# Reshaping a nanobody interface on MPT64

The target was MPT64, a secreted immunogenic protein of Mycobacterium tuberculosis. The site combined short helices with aspartate-rich loops, setting negative charges beside nonpolar patches. All structures and outcomes here were computed predictions, with no experimental check.

Target sequence: APKTYCEELKGTDTGQACQIQMSDPAYNINISLPSYYPDQKSLENYIAQTRDKFLSAATSSTPREAPYELNITSATYQSAIPPRGTQAVVLKVYQNAGGTHPTTTYKAFDWDQAYRKPITYDTLWQADTDPLPVVFPIVQGELSKQTGQQVSIAPNAGLDPVNYQNFAVTNDGVIFFFNPGELLPEAAGPTQVLVPRSAIDSMLA

Starting nanobody sequence: QLQLVESGGGLVQAGGSMRLSCAASRNVSRFYMGWHRQAPGKQRELVAKIYSKYAFYADSVKGRFTISRDNTKNTVYLQMNSLKVEDTAVYYCAARRTTKTSLYWGQGTQVTVSS

The two are predicted to dock like this:
Amino acid sequence: APKTYCEELKGTDTGQACQIQMSDPAYNINISLPSYYPDQKSLENYIAQTRDKFLSAATSSTPREAPYELNITSATYQSAIPPRGTQAVVLKVYQNAGGTHPTTTYKAFDWDQAYRKPITYDTLWQADTDPLPVVFPIVQGELSKQTGQQVSIAPNAGLDPVNYQNFAVTNDGVIFFFNPGELLPEAAGPTQVLVPRSAIDSMLA
Amino acid sequence: QLQLVESGGGLVQAGGSMRLSCAASRNVSRFYMGWHRQAPGKQRELVAKIYSKYAFYADSVKGRFTISRDNTKNTVYLQMNSLKVEDTAVYYCAARRTTKTSLYWGQGTQVTVSS
């Protein structure tokens, strides 16, 4: 029989998740993925690349007392919003690999069940719409609530699609995931904001 | 499709000024417009971008370059003042809709700053 996606990644399928665990005096790797995702190749490629880059850094010749850490957790999302159903996997990638501080970033994958293809920022929106003038004020307001202080995001960042590449489509709207430095300073860490259907449904493809 | 045609490049002495123009083949009011440049042996880099009235500049050109647009002529401008030898590059006009991440590119115009 052909290898499962979990076997290709050298993981163990627990029935609920694919677990990839590797331990060494120089590093610890803990990766938890869903047992199934329609676009397994994209997920597999990302995980393999991220793991291999981490391992390259972790197996340097410099002795250390504490191992480097790579921890990846995942969350799944789905929607049945017409005209198409969708699935998403959002990875939360924690790395402590010898920099000045550990990092945590998001990486999101979305899948269009009807057209059987990935959903990217470029295919998320109807062509004749202008979504970011609607999305940006909502994101700024929600981030202000989450931080407990007035957040002022420059329009050149808040209106730039490059900062909206990680998202999950859900029945309640689109959750945007922001990596450190994308909208808020790097010290603020990763954040996420749900943009409700009522604000954007007419602009979604 | 959208076509972008740059003009205004050429040779200029350091300390001088030059204005680049980018004519678009259709209405670009819903487009991000920008200028990028590529010096020999380097990667293409963003110089300036504009959406509506909001402008952004790379640190290396702040205070010296100004981006503007004239929507009635479907044209974007880059006014370059106090030019330095390191500003020498091919300058490209770029455009992008807010719903897309890919860019439309012009053919480029050479700017050469001599000392």
């Amino acid at each position: 029989a052909p290898k499962t996606y979990c076997e290709e990644l050298k993981g163990t399928d627990t029935g609920q998740a694919c677990q990839i665990q590797m331990s060494d005096p120089a590093y610890n790797i803990n990766i938890s993925l869903p047992s199934y995702y329609p676009d397994q190749k994209s997920l597999e490629n990302y995980i393999a690349q991220t793991r291999d880059k981490f391992l390259s850094a972790a197996t340097s010749s410099t002795p250390r007392e504490a191992p480097y850490e790579l921890n990846i957790t995942s969350a799944t999302y789905q929607s049945a919003i017409p005209p198409r159903g969708t699935q998403a996997v959002v990875l939360k990638v924690y790395q402590n690999a010898g920099g000045t501080h550990p990092t945590t970033t998001y990486k999101a994958f979305d899948w269009d069940q009807a057209y059987r293809k990935p959903i990217t920022y470029d295919t998320l929106w109807q062509a004749d719409t202008d979504p970011l003038p609607v999305v940006f004020p909502i994101v700024q307001g929600e981030l202000s609530k989450q931080t407990g202080q007035q957040v002022s995001i420059a329009p050149n960042a808040g209106l730039d699609p490059v900062n909206y590449q990680n998202f999950a489509v859900t029945n309640d709207g689109v959750i945007f995931f922001f990596n450190p430095g994308e909208l808020l300073p790097e010290a603020a860490g990763p954040t996420q904001v749900l943009v409700p259907r009522s604000a954007i449904d007419s602009m979604l493809a | 499709q959208l076509q972008l045609v740059e003009s205004g490049g050429g040779l200029v002495q350091a300390g001088g000024s030059m204005r680049l123009s980018c004519a678009a083949s259709r209405n670009v009011s819903r487009f991000y417009m920008g200028w990028h440049r590529q010096a020999p042996g380097k990667q293409r880099e963003l110089v300036a971008k504009i959406y509506s009235k909001y402008a952004f500049y790379a640190d290396s050109v702040k205070g010296r370059f100004t981006i503007s647009r004239d929507n009635t002529k479907n044209t974007v401008y880059l006014q370059m003042n106090s030019l330095k030898v390191e500003d020498t590059a091919v300058y490209y006009c770029a455009a992008r809709r807010t719903t897309k991440t890919s860019l439309y590119w012009g053919q480029g115009t050479q700017v050469t700053v001599s000392s």

Numbering ran sequentially along each chain, without an antibody scheme. At the start, the binder's CDR3 lay along the target stretch from Y121 to P131. Binder aromatics Y32, Y51, Y54 and F56 covered target P155, N156 and L159, while binder K49 and R96 formed salt bridges with target D160. Each step was compared with the working design, the best one up to that point.

## CDR2 beside target P155 and L159

Y54S in the binder was predicted to strengthen binding. The tyrosine had rested against target P155 and L159, whereas the small serine made no lasting contact. The pose shifted: binder R30 and Y32 lost hydrogen bonds to the target backbone, while binder R96 reached target V162 and binder T101 reached P161 and V162. The benefit may have come from this reseating of CDR3. Y54S entered the working design.

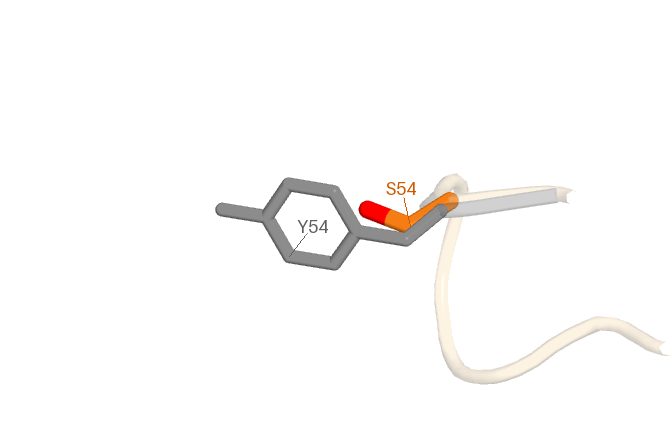
Y54S, with the old binder laid onto the new pose and no target residue near enough to draw; close-ups show the old side chain in gray, the new in orange and target residues in blue. These views use one predicted model apiece and draw its polar contacts as dashes; the text goes by what most predictions agree on, which may be fewer bonds.

## CDR3 along the acidic loop

What T99S did to predicted binding, relative to the working design, was essentially nothing. Threonine had only grazed target Y121, D130 and P161. Serine, smaller by a methyl group, settled against W125 and P131 and hydrogen-bonded to the T129 backbone. The pose moved, gaining CDR1 contacts but losing CDR3 packing on target V162 and Q165, perhaps an even trade. The swap was not kept.

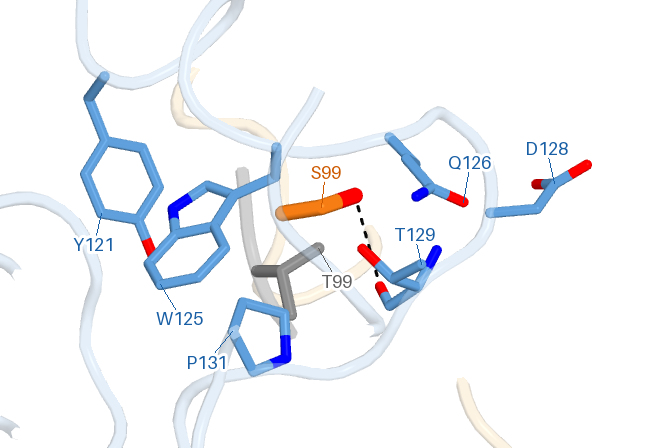
T99S, with the old binder laid onto the new pose, near target W125, T129 and P131.

The predicted affinity of the K100R variant, set against the working design, came out even. Arginine retained lysine's packing against target D122 and added hydrogen bonds to the backbone of Q126 and T129. These brought no evident benefit, and K100 stayed.

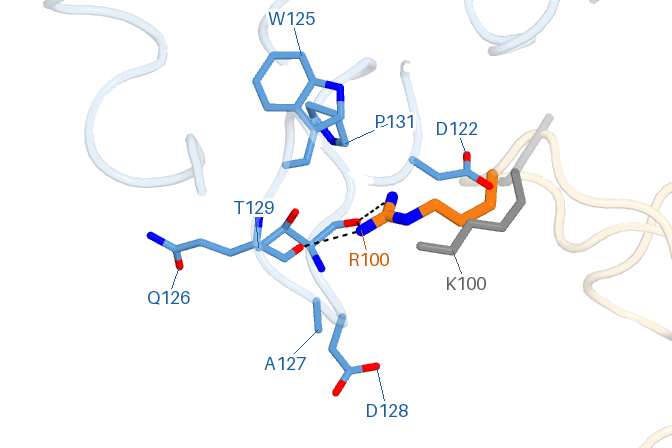
K100R beside target D122, Q126 and T129.

T99Y in the binder was expected to lower affinity. In place of threonine's glancing contacts, tyrosine hydrogen-bonded to target D128 and lay against D128 and D130. Covering carboxylates with a bulky ring can displace their water at a cost, which might explain why tyrosine fared worse than serine. The swap was dropped.

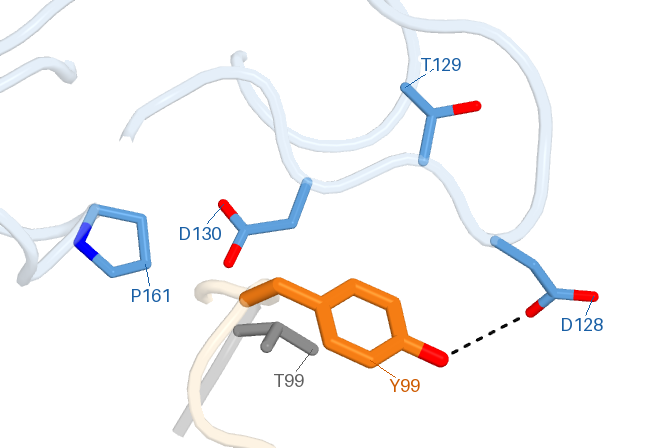
T99Y with target D128, T129, D130 and P161.

T101L was predicted to weaken binding. Leucine touched the same target residues as threonine (Y121, P161, V162 and Q165) and kept the backbone hydrogen bond to D122, but could not make the side-chain one. The pose shifted, and binder S102 also lost its hydrogen bonds to D122, although CDR1 gained contacts. Leucine seemingly gave up polar bonds without reaching any new surface in return. T101 remained.

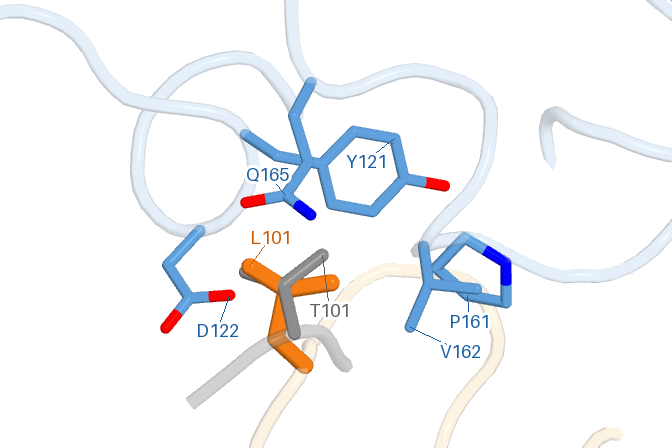
T101L among target Y121, D122, P161, V162 and Q165.

## Across the three CDRs

What the combined swap Y32W/S54Y/T99S/K100R did to predicted binding was improve it. Binder Y32 had merely brushed target N156 and D160; the larger tryptophan covered N156 and L159 and hydrogen-bonded to the L159 backbone. Restored Y54 met target P155, where serine had made no steady contact. Binder S99 again replaced light contacts with packing on target W125 and P131 and a bond to the T129 backbone. Binder R100 stayed against target D122, reached A127 and bonded to the backbone of D122 and W125.

In the shifted pose, binder K49 and Y51 gained hydrogen bonds to target N156 and D130, respectively, while binder T101 left target P161 and V162. No single swap could take the credit, and T99S and K100R had each been neutral alone. All four were carried forward.

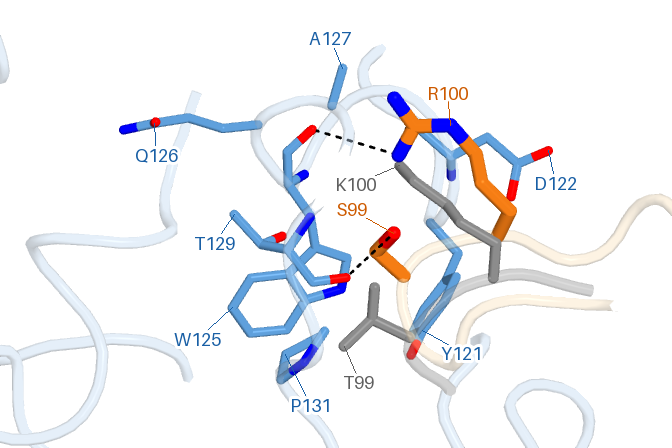
T99S and K100R, with the old binder laid onto the new pose, near target D122, W125, T129 and P131.

## CDR3 around target D160 and P161

The predicted affinity of the R96Q variant came out far behind that of the working design. Arginine had formed a salt bridge with target D160 and leaned on P161. Neutral glutamine held neither, and the binder adopted a different pose. This suggested that the design, as it then stood, relied on R96 for its placement. The swap was rejected.

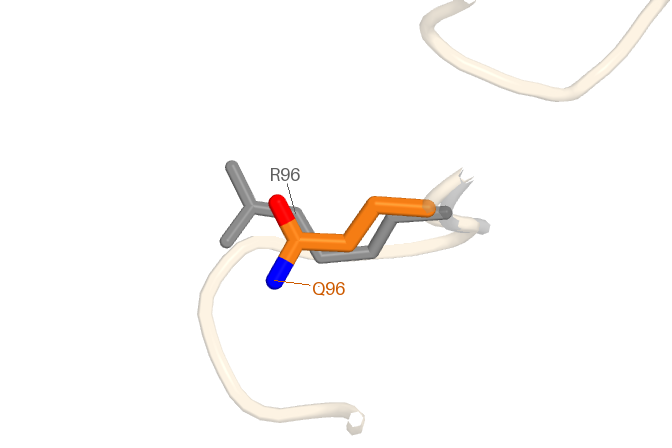
R96Q, with the old binder laid onto the new pose and no target residue near enough to draw.

T101M in the binder was expected to raise affinity. Threonine had been lying against target Y121 and D122. Methionine gave up the side-chain hydrogen bond to D122, kept the backbone one, and extended to P161, V162 and Q165. Unlike leucine earlier, it reached surface that the working design had left untouched by this position, and its flexible, unbranched chain may have fitted that largely nonpolar patch more easily. M101 joined the working design.

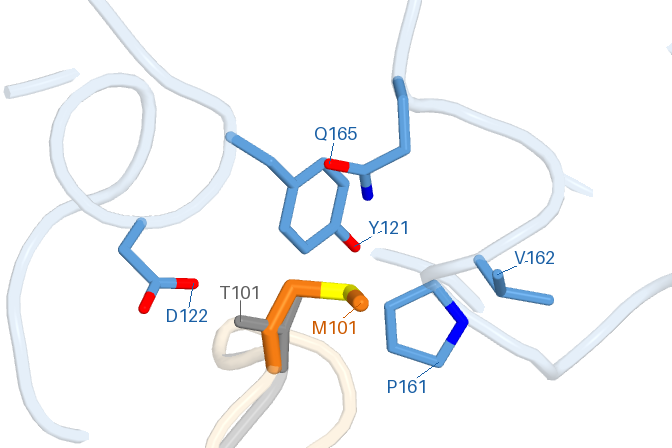
T101M among target Y121, D122, P161, V162 and Q165.

## CDR1 and CDR2 around target D130

S52R was predicted to leave binding about as it was. Serine had made no stable contact, while arginine formed a salt bridge with target D130 and touched P133. Elsewhere, binder W32 lost its packing on target N156 and binder R97 lost hydrogen bonds to the target backbone, possibly cancelling the gain. S52 stayed.

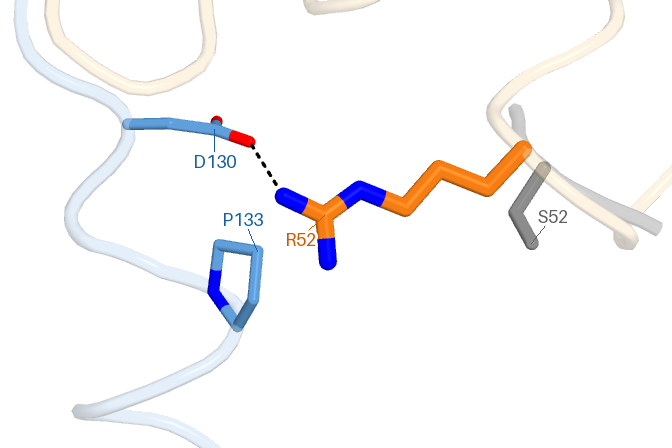
S52R beside target D130 and P133.

The effect of R30N on predicted binding was essentially nil. Asparagine rested against target D130 as arginine had, so a positive charge here appeared dispensable despite the nearby acid. The working design kept R30.

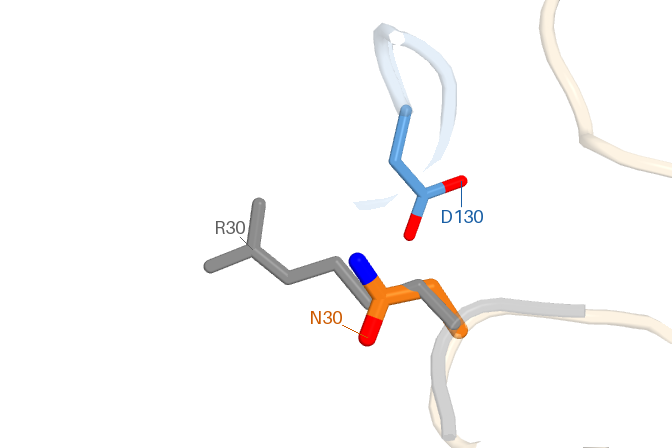
R30N beside target D130.

## CDR3 and the CDR2 edge

The predicted affinity of R96Q, tried again on the current working design, came out ahead. Glutamine lost the salt bridge to target D160 but this time stayed against P161, and the pose held. The only sequence difference from the earlier attempt was T101M, so methionine's packing plausibly supplied the anchoring that had depended on arginine. The contacts did not explain why glutamine was actually preferred. Q96 was carried forward.

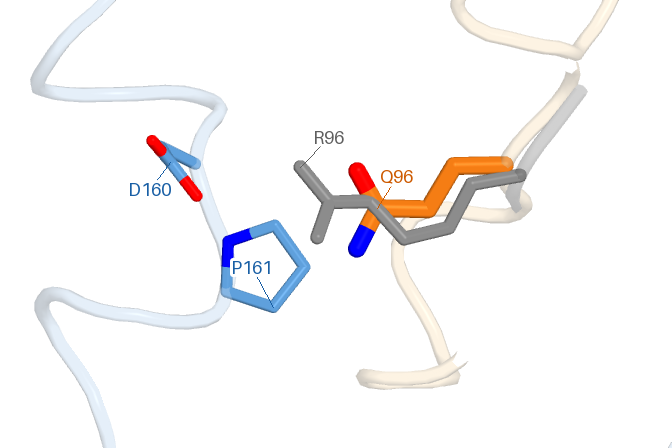
R96Q beside target D160 and P161.

M101Y in the binder was expected to lower affinity. Tyrosine preserved the backbone hydrogen bond to target D122 and the contacts with V162 and Q165, but lost methionine's packing against Y121, D122 and P161. The rigid ring probably followed this surface less well, and a new salt bridge from binder R100 to D122 did not make up the difference. M101 stayed.

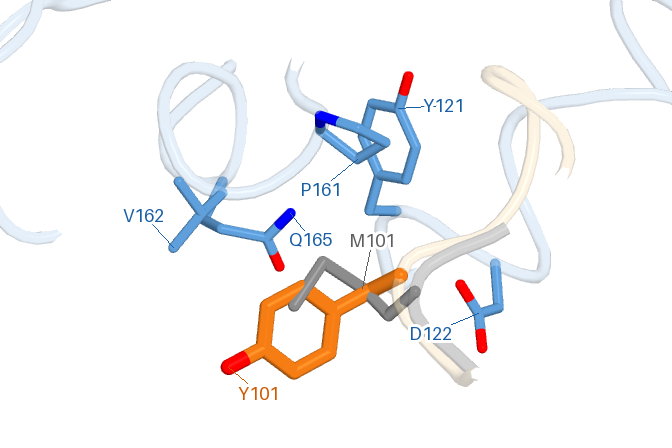
M101Y among target Y121, D122, P161, V162 and Q165.

R100K left predicted binding much the same. Lysine kept the packing and backbone hydrogen bond at target D122 and lost arginine's bond to the W125 backbone. As in the earlier step at this position, the two basic residues seemed interchangeable. R100 was retained.

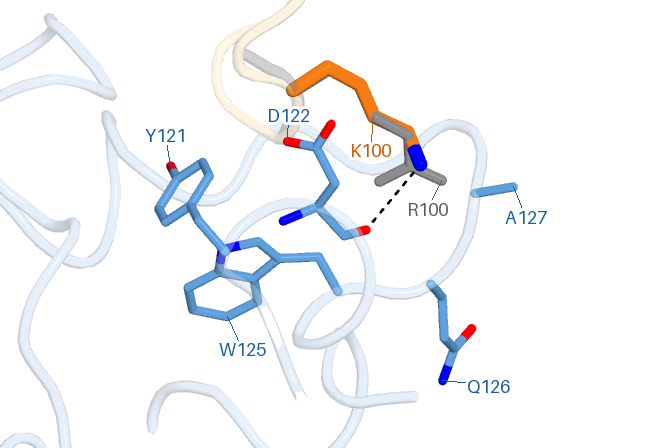
R100K near target D122, W125 and A127.

What S52D/K53E/Q96R/M101L did to predicted binding was reduce it. Binder positions 52 and 53 had no persistent target contact before or after. R96 recovered the salt bridge to target D160 and stayed on P161, while L101 kept methionine's contacts except the packing on D122. Added negative charge near an acidic site may have hurt, as may leucine, which had also fared poorly alone, but this step could not separate the causes. None of the swaps was kept.

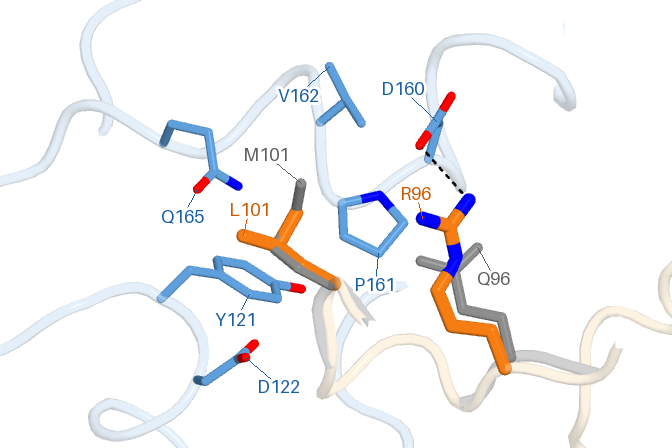
M101L and Q96R with target Y121, D122, D160, P161, V162 and Q165.

The predicted affinity of the R100H variant came out level with the working design. Histidine still lay against target D122 but lacked arginine's hydrogen bonds to the D122 and W125 backbone, suggesting that those bonds contributed little. R100 stayed.

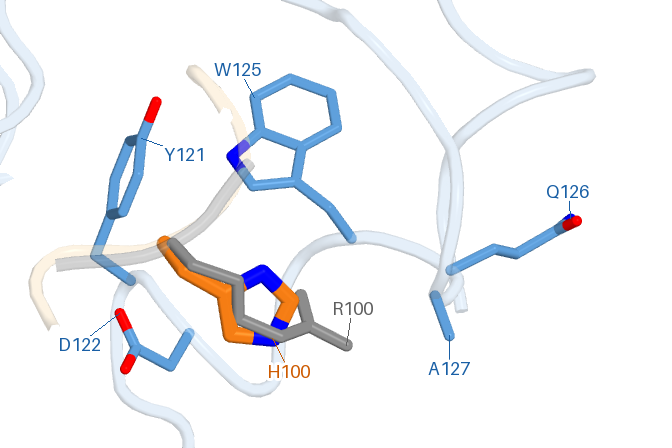
R100H near target D122, W125 and A127.

## The whole interface

The best design overall carried Y32W/R96Q/T99S/K100R/T101M. It was predicted to bind far better than the start, with a confidently modelled interface.

Final sequence: QLQLVESGGGLVQAGGSMRLSCAASRNVSRFWMGWHRQAPGKQRELVAKIYSKYAFYADSVKGRFTISRDNTKNTVYLQMNSLKVEDTAVYYCAAQRTSRMSLYWGQGTQVTVSS

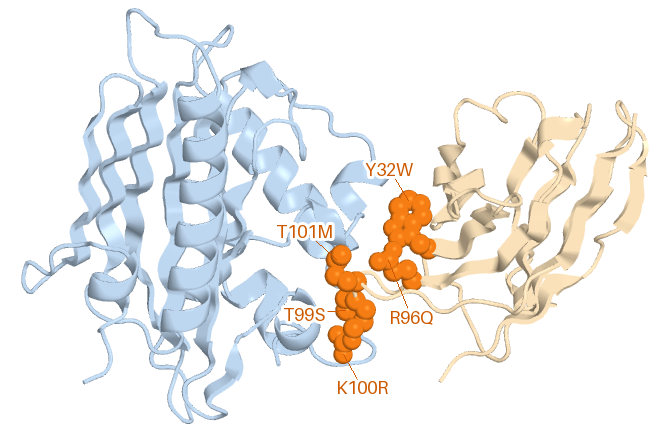
The final complex, with the target pale blue, the binder pale orange and side chains that differ from the start as orange spheres.

Against MPT64, the predictions favored aromatics at binder positions 32, 51, 54 and 56 over target P155, N156 and L159, although Y54 was dispensable in an early pose. Polar groups met the acids: binder K49 paired with target D160, and binder Y51 and T98 hydrogen-bonded to D130. These three binder residues were never varied.

In CDR3, the clearest preference was for flexible methionine at 101, spanning target Y121 to P161 and V162 while its backbone bonded to D122. Binder position 99 suited a small hydroxyl side chain, and 100 accepted lysine, arginine or histidine. Glutamine was favored at 96 only with M101 present.

The predictions argued against tyrosine at 99, leucine or tyrosine at 101, removing R96 without that methionine and, less certainly, acids at 52 and 53. Even on this acidic site, an added salt bridge did not reliably improve predicted binding.